A tryptophan sits in a surface loop of this archaeal DUF3795 domain-containing protein, with more aromatic side chains around it and an aspartate a little farther along the chain. Our starting nanobody meets that tryptophan with two of its binding loops, CDR1 and CDR3, while CDR2 faces the aspartate.

The target sequence: MKAPSVRMAACGLDCQTCSLRTFPFDSEAAEEALSWYRKQGWLEEGEGVEEAVVKGLYCKGCHGPRNEHWSPDCWILACCVDARNLDTCTECREFPCKRLLDWSEGNEAYSQALRNLHSISKDFAGREY

The starting nanobody: QVQLQESGGGLVQAGGSLRLSCATSTHMFGFINEAWFRQAPGKEREFVAVLRWSSGSTDYANSVKNRFTISRDNAKNTVYLQMNSLKPEDTAVYYCAASPPRLDYRKEESYKNWGQGTQVTVSS

Structure prediction before any mutation:
């Protein structure tokens, strides 16, 4: 069974290809996700996909059930999705807000997420921040 | 492979202050809760403080509230525990640890990747 199609994360991370979401459905994603879980000590060497799911080591994406998100208390979900009812931060008139910029600075994955958001918002620069 | 590194422990007089640091070799700390636990001689390891990266929220054990502050420096991939008004009963080995955000951050069982610990000794 293939992973359900999903939208880009509210923060710009690519949930469509994220191994934390797709590993139950794709062997390549499983190899990547399980390897990371084992390096973190969250999963034993003999444990696989089923054990990872039982342990809650998975994500259903920003627009899936909140209690099945990797980080249910994510501030971007609370602001963008819950309070403002937006799909991504690019739809916010304050985009890119200072909190989002600060969030993106210390982490290359988050910096790339911000670049993804800019990529889809380029036609709105100067008009829809 | 991924290692948590505690530093900043030492000997301090009661009423004094120390700042502990927990650094990681990975940029994946944004997908974790990062916590401090401590273990005094003859006691079980107990929860001290947590920083929940995804929300920015913090929580503390009652015994350290208003005396300890957990904070972060994203640029340095480092979490700090500022310990003020230290008491002899704060004497312990302090450990930092990481868990997935959905697990109960107060439970020792939620944390599998621990640092080596740093000794804090508070004398009168």
């Amino acid at each position: 069974m293939k992973a359900p199609s999903v939208r880009m994360a509210a923060c710009g991370l690519d949930c469509q290809t994220c191994s934390l979401r797709t590993f139950p459905f794709d062997s390549e994603a499983a190899e990547e996700a399980l390897s990371w879980y084992r390096k973190q000590g969250w999963l034993e060497e003999g444990e696989g996909v089923e054990e990872a799911v039982v342990k809650g080591l998975y994500c259903k994406g920003c627009h899936g059930p909140r209690n099945e998100h990797w980080s249910p208390d994510c501030w971007i979900l609370a602001c963008c999705v819950d309070a403002r009812n937006l799909d991504t931060c690019t739809e916010c008139r304050e985009f890119p807000c200072k909190r989002l910029l600060d969030w993106s600075e210390g982490n290359e994955a988050y910096s790339q997420a911000l670049r993804n958001l800019h990529s889809i918002s380029k036609d709105f620069a100067g008009r829809e921040y | 492979q991924v290692q948590l590194q505690e530093s900043g422990g030492g000997l301090v007089q009661a009423g004094g202050s120390l700042r502990l640091s927990c650094a990681t070799s990975t940029h994946m700390f944004g997908f974790i809760n990062e916590a401090w636990f401590r273990q005094a001689p003859g006691k079980e390891r107990e929860f001290v403080a947590v920083l929940r990266w995804s929300s920015g929220s913090t929580d503390y054990a009652n015994s350290v509230k208003n005396r300890f502050t957990i904070s972060r420096d994203n640029a340095k991939n480092t979490v700090y525990l500022q310990m003020n008004s230290l008491k002899p009963e704060d004497t312990a080995v302090y450990y930092c640890a990481a868990s997935p955000p959905r697990l109960d951050y107060r439970k020792e069982e939620s944390y599998k990747n621990w640092g080596q610990g740093t000794q804090v000794t508070v004398s009168s």

All structures and binding effects here are computed by a model, not measured. Residues are numbered sequentially along each chain, with no antibody numbering scheme. Each candidate is built on and compared with the parent, the best design up to that point.

We begin in the binder's CDR2, changing serine 54 to phenylalanine and serine 55 to tryptophan. Both serines hydrogen-bond to target Asp73, and Ser54 also touches Cys74 and pairs its backbone with Trp75. According to the structural model, these edits sharply decrease binding. No reliable pose emerges. Two large rings may not fit here, though either could be the culprit.

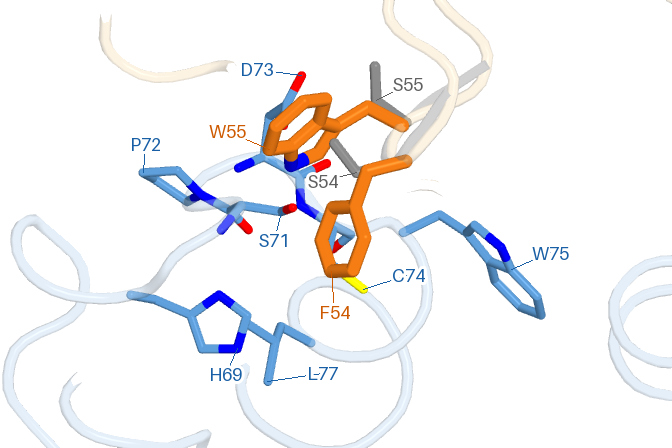
Serine 54 to phenylalanine and serine 55 to tryptophan, overlaid on the parent's pose near target Asp73, Cys74 and Trp75, with old side chains gray, new ones orange and target residues blue. The close-ups each come from a single predicted structure, whose polar contacts are dashed; some don't hold up in repeat predictions, and the text doesn't count them.

The next candidate changes serine 54 to threonine and, in CDR3, serine 99 to arginine. Ser54 has the contacts just described, while Ser99 only grazes target Trp42. The pair is predicted to be strongly unfavorable for binding. The model cannot place the nanobody with confidence. Both edits add bulk, so crowding is plausible at either spot.

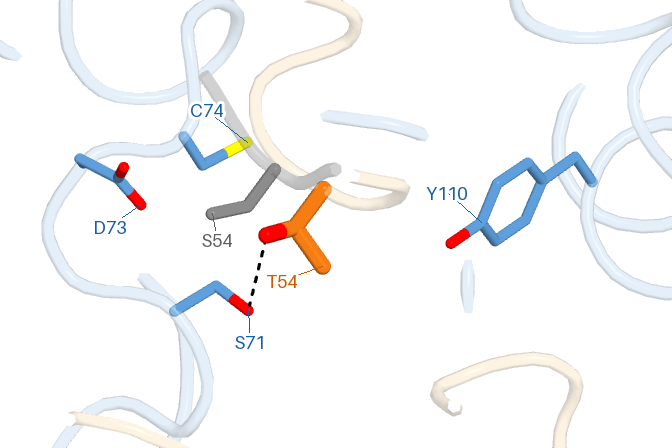
Serine 54 to threonine, beside target Ser71, Asp73 and Cys74.

Glycine 56 to glutamate adds a side chain at a CDR2 position with no steady target contact. If this edit is made, binding is likely to be better. The glutamate lies against target Trp75 and Trp103 and forms a salt bridge with target Arg99. Its carbon stem suits the rings and its charged tip suits the arginine, which probably outweighs the packing lost at binder Phe31 and Lys112. This candidate becomes the parent.

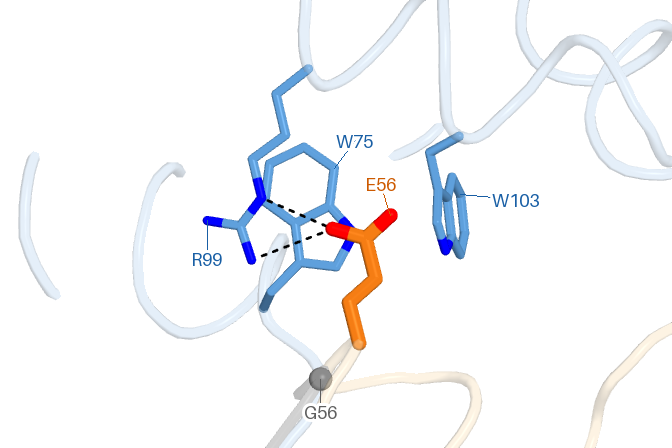
Glycine 56 to glutamate, with target Trp75, Arg99 and Trp103.

Arginine 52 to threonine replaces the CDR2 residue that forms a salt bridge with target Asp73. The model predicts a steep drop in binding and finds no dependable pose. Threonine is short and uncharged, so losing that charge pair is a likely cause, although the arginine may also support its own loop.

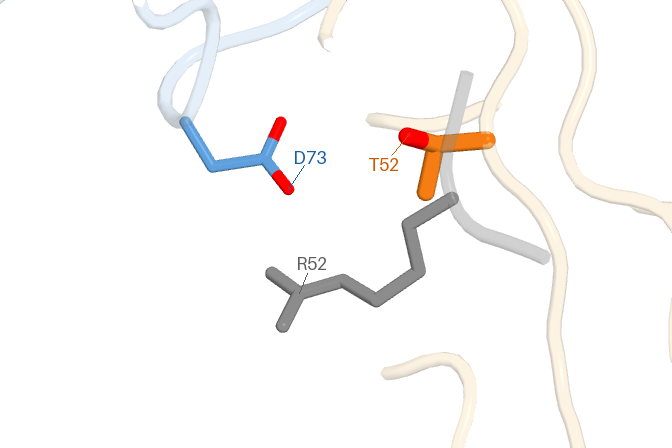
Arginine 52 to threonine, opposite target Asp73.

In CDR3, arginine 102 to glutamate reverses a charge. The arginine hydrogen-bonds to the backbone of target Tyr58 and His69 and rests against Glu68 and Pro72. The edit is computed to be highly unfavorable, leaving no trustworthy pose. Backbone carbonyls welcome hydrogen-bond donors, which glutamate's side chain lacks, and target Glu68 may repel it too.

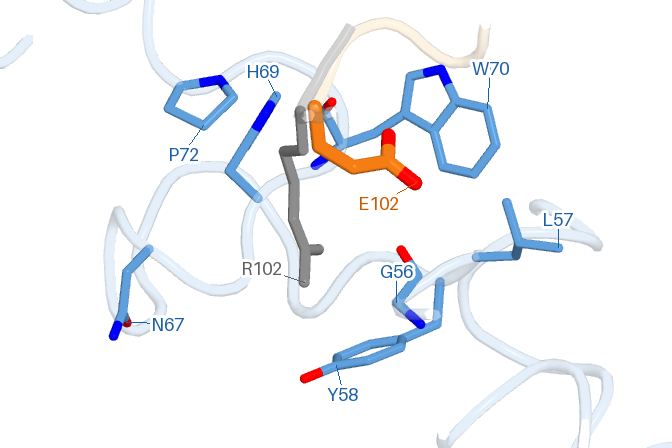
Arginine 102 to glutamate, overlaid on the parent's pose among target Gly56, Tyr58, His69 and Pro72.

Another candidate changes phenylalanine 29 to lysine and proline 101 to lysine. Phe29, in CDR1, touches target Asn107, and Pro101, in CDR3, sits on Trp70 and Ser71. With both edits, binding is likely to be far poorer. The complex has no convincing pose. Trading nonpolar rings for flexible, charged chains could spoil packing or loop shape, but we cannot divide the blame.

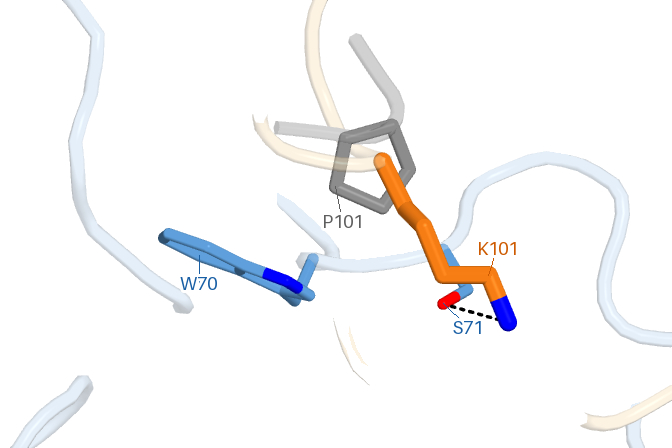
Proline 101 to lysine, next to target Trp70 and Ser71.

Methionine 28 to leucine alters a CDR1 residue lying against target Leu20 and Trp36. According to the model, binding is essentially unaffected. Leucine gives up those contacts and only brushes Ala109, while binder Phe31 regains its packing on target Tyr110. The methionine's contacts seem dispensable, and the parent stays.

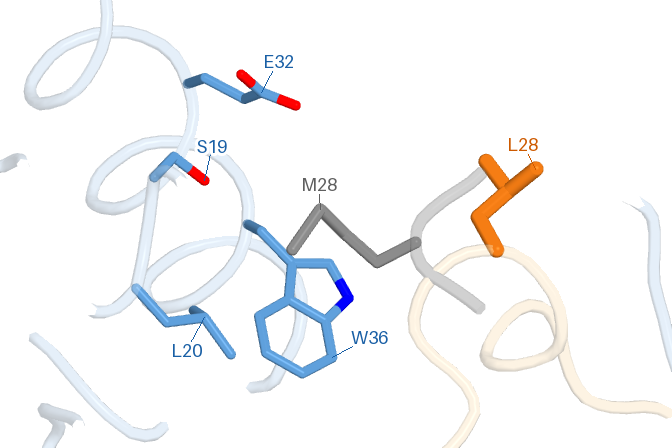
Methionine 28 to leucine, near target Leu20 and Trp36.

Now come isoleucine 32 to phenylalanine, arginine 52 to proline and serine 54 to glycine, all together. In this parent, Ile32 nestles against target Trp36 and Trp42, Arg52 pairs with Asp73, and Ser54 contacts Ser71, Cys74 and Trp75. The combination is predicted to be very unfavorable, and the model settles on no pose. Replacing Arg52 was costly by itself and could account for this, so we learn little about the other edits.

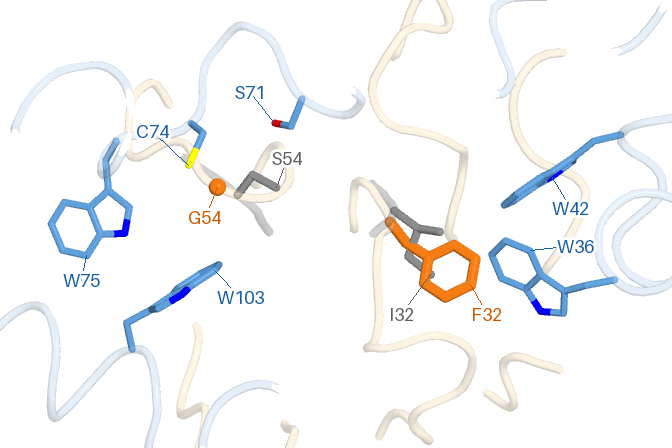
Serine 54 to glycine and isoleucine 32 to phenylalanine, with target Trp36, Trp42, Ser71 and Cys74.

Tryptophan 53 to proline removes a CDR2 ring that packs against and hydrogen-bonds to target Tyr110. If this edit is made, binding is likely to be comparable. Proline holds Tyr110 through a backbone hydrogen bond. Binder residues 54 and 55 lose contacts, while binder Val2 gains some with target Lys39 and Gln40, so the changes may cancel. The edit is not kept.

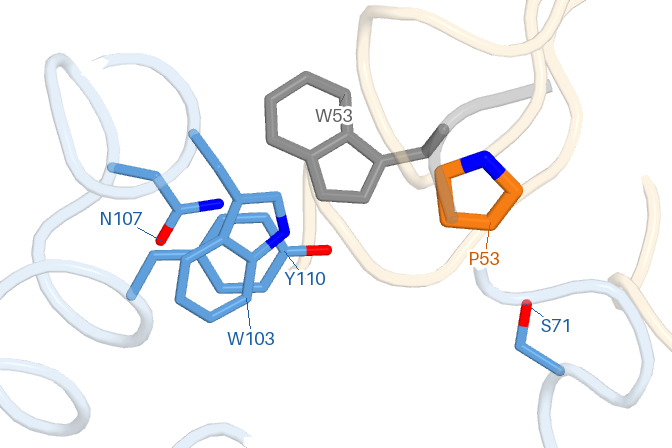
Tryptophan 53 to proline, beside target Trp103, Asn107 and Tyr110.

Serine 54 to alanine strips the hydroxyl from a residue that hydrogen-bonds to target Ser71, touches Cys74 and pairs its backbone with Trp75. According to the model, this increases binding. Alanine loses the Ser71 bond but keeps the other contacts. Elsewhere, binder Val2 engages target Lys39 and binder Lys112 returns to target Trp42, while CDR1 sheds some contacts. A methyl group may suit this spot better than a hydroxyl, which is costly to bury. This is the new parent.

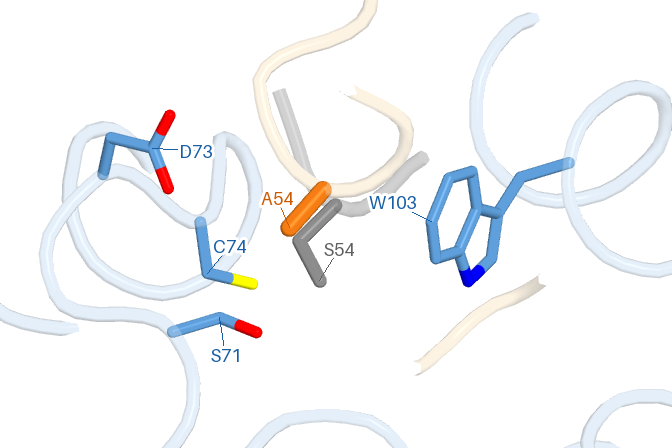
Serine 54 to alanine, with target Ser71, Asp73 and Cys74.

Glycine 30 to proline stiffens CDR1 at a position now only skimming target Asn107 and Tyr110. The edit is predicted to be neutral for binding. Proline makes just glancing contact with Tyr110, so the loop appears to accept the ring without profiting from it. The parent is unchanged.

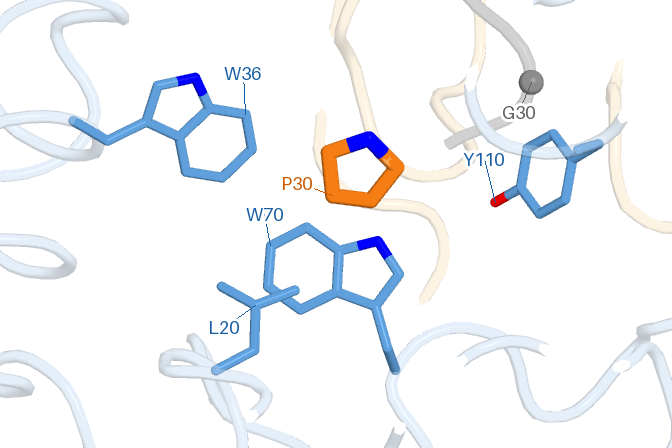
Glycine 30 to proline, with the parent overlaid on the new pose near target Leu20, Trp36, Trp70 and Tyr110.

Serine 99 to lysine lengthens the CDR3 residue at the fringe of target Trp42. With this edit, binding is likely to be poorer. Lysine still scarcely reaches Trp42, and binder Ile32 even regains target Trp36, so the contacts do not explain the loss. A long, charged chain may sit badly at the base of the loop, which would also fit the earlier candidate with arginine here.

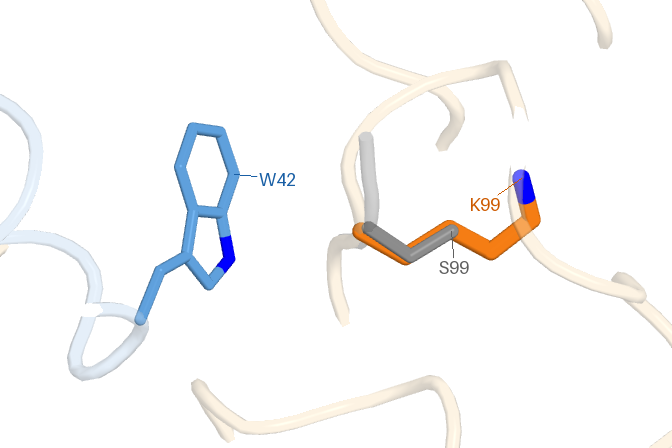
Serine 99 to lysine, beside target Trp42.

Isoleucine 32 to alanine trims a CDR1 side chain resting on target Trp42. The model predicts little change in binding. Alanine still reaches the ring. Binder Ala98 gains a backbone hydrogen bond to that tryptophan as binder Lys112 slips off it. A small nonpolar group seems sufficient, but the parent keeps its isoleucine.

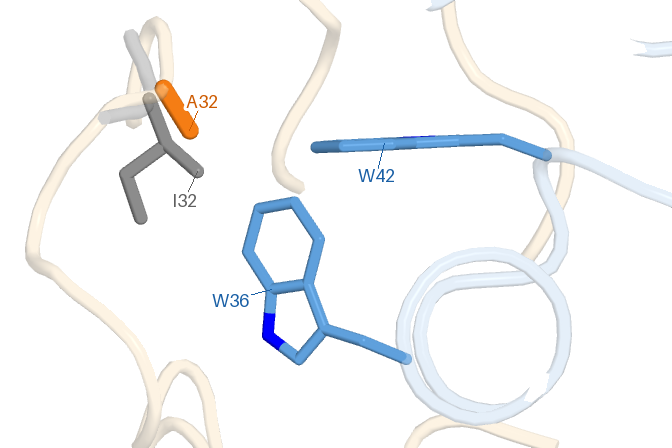
Isoleucine 32 to alanine, with target Trp36 and Trp42.

Staying in CDR1, a candidate combines methionine 28 to glutamate with glycine 30 to arginine. In the current parent, Met28 has no steady target contact and Gly30 lies at the edge of target Asn107 and Tyr110. The pair is computed to be neutral. Glutamate packs against target Trp36, and arginine against Asn107 and Tyr110. Neither forms a salt bridge with the target, so the cost of shielding their charges from water may offset the packing. Neither edit is kept.

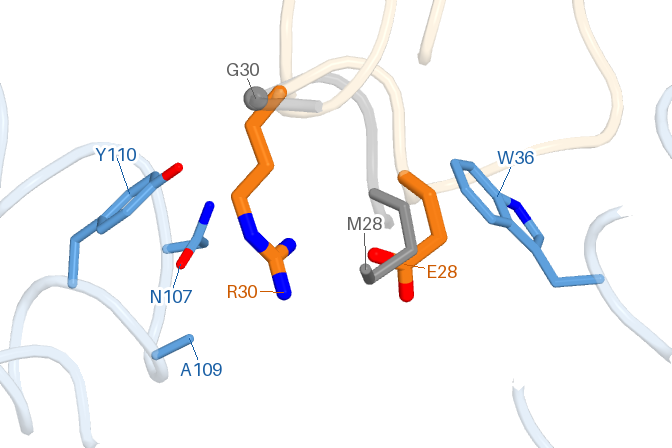
Glycine 30 to arginine and methionine 28 to glutamate, among target Trp36, Asn107, Ala109 and Tyr110.

Arginine 102 to leucine puts a nonpolar side chain where the binder now hydrogen-bonds to the backbone of target Gly56, Tyr58 and Asn67 and leans on Glu68 and Pro72. If this edit is made, binding is likely to be much poorer. Leucine packs against target Gly56, Trp70 and Pro72 and pairs its backbone with Trp70, but the arginine's hydrogen bonds are gone. Together with the glutamate result, this suggests the pocket needs a long hydrogen-bond donor.

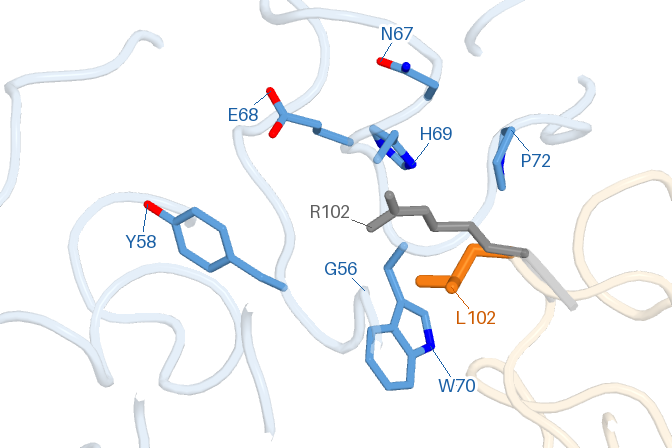
Arginine 102 to leucine, among target Gly56, Tyr58, Asn67, Trp70 and Pro72.

Serine 99 to glycine comes paired with tyrosine 111 to isoleucine, both in CDR3. Ser99 grazes target Trp42, and Tyr111 has no steady target contact. According to the model, the pair increases binding. Neither new residue adds a contact, but binder Gln1, Ile32 and Trp53 pick up target Gly41, Trp36 and Tyr110, respectively, while binder Lys112 loses its packing. The effect is probably indirect, perhaps through loop shape, and neither edit can claim it alone. Both pass into the parent.

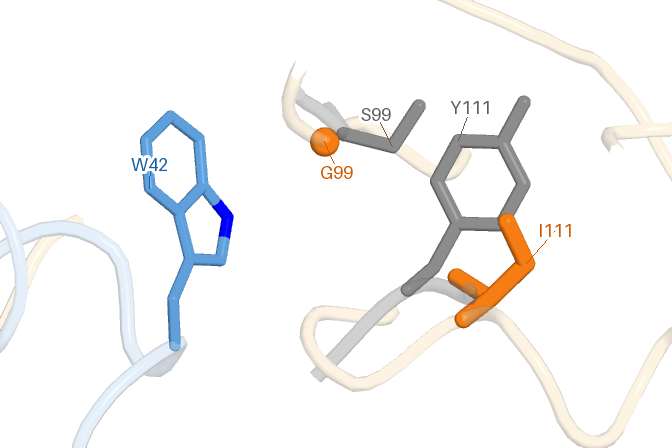
Serine 99 to glycine and tyrosine 111 to isoleucine, shown with target Trp42.

Glycine 30 to proline returns, now with serine 110 to glutamate and lysine 112 to leucine in CDR3. Gly30 only brushes target Asn107, Ser110 has no steady contact, and Lys112 skims target Gly41. Together the edits are predicted to be favorable. Proline now tucks against target Leu20, Trp36 and Trp70, leucine lies on Trp42, and glutamate has no steady partner. CDR1 also rearranges, with Met28 meeting target Asn107 and Phe29 reaching Leu13 as Phe31 gives up some packing. Better nonpolar coverage is a plausible reason, but the proline was neutral alone in an earlier parent, so the credit belongs to the set. All three edits are kept.

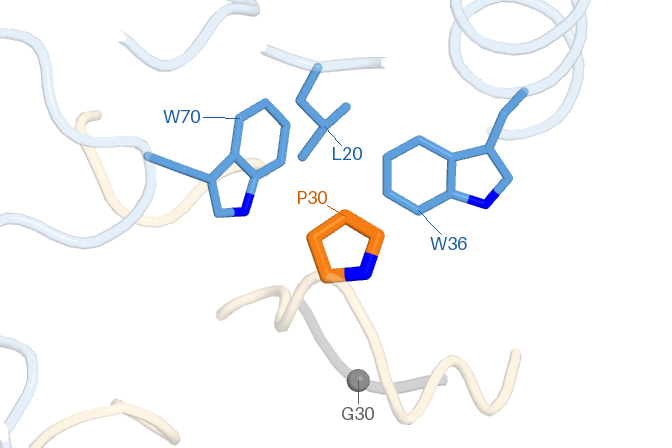
Glycine 30 to proline, with the parent overlaid on the new pose against target Leu20, Trp36 and Trp70.

That candidate is the best overall, with a confidently modelled interface and predicted binding far better than at the start. It carries Pro30, Ala54, Glu56, Gly99, Glu110, Ile111 and Leu112.

The final sequence: QVQLQESGGGLVQAGGSLRLSCATSTHMFPFINEAWFRQAPGKEREFVAVLRWASESTDYANSVKNRFTISRDNAKNTVYLQMNSLKPEDTAVYYCAAGPPRLDYRKEEEILNWGQGTQVTVSS

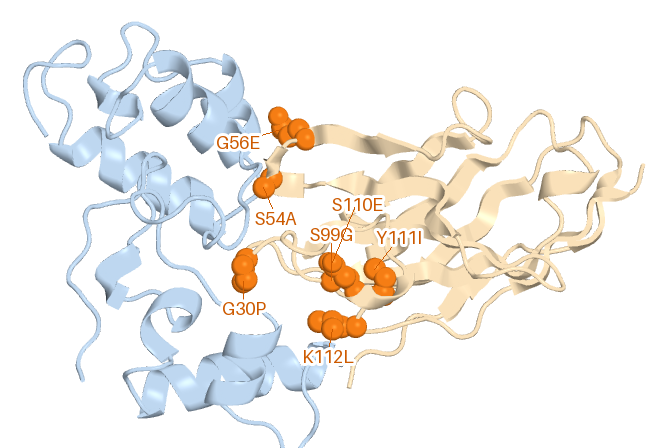
The final complex, with the target pale blue, the binder pale orange and the side chains that differ from the start as orange spheres.

For this target, the predictions favor nonpolar cover over its aromatic residues, with charges placed where they have partners. Binder Pro100 and Pro101 sit on target Trp70, while binder Phe29, Pro30, Phe31, Ile32 and Leu112 spread across target Trp36, Trp42, Trp70, Trp103 and Tyr110. Much of that packing was never tested one residue at a time. Binder positions 28, 30, 32 and 53 each tolerate substitution.

The clearest preferences are arginine at binder 102, donating hydrogen bonds to the target backbone, glutamate at binder 56, reaching target Arg99, and alanine at binder 54, beside target Cys74. Arginine is also favored at binder 52, although its salt bridge to target Asp73 does not show in the final model, where binder Ser55 holds that aspartate. The predictions argue against replacing either arginine or putting a long, positive side chain at binder 99. Less certainly, since these edits came in pairs, they also discourage bulky rings at binder 54 and 55 and lysines at binder 29 and 101.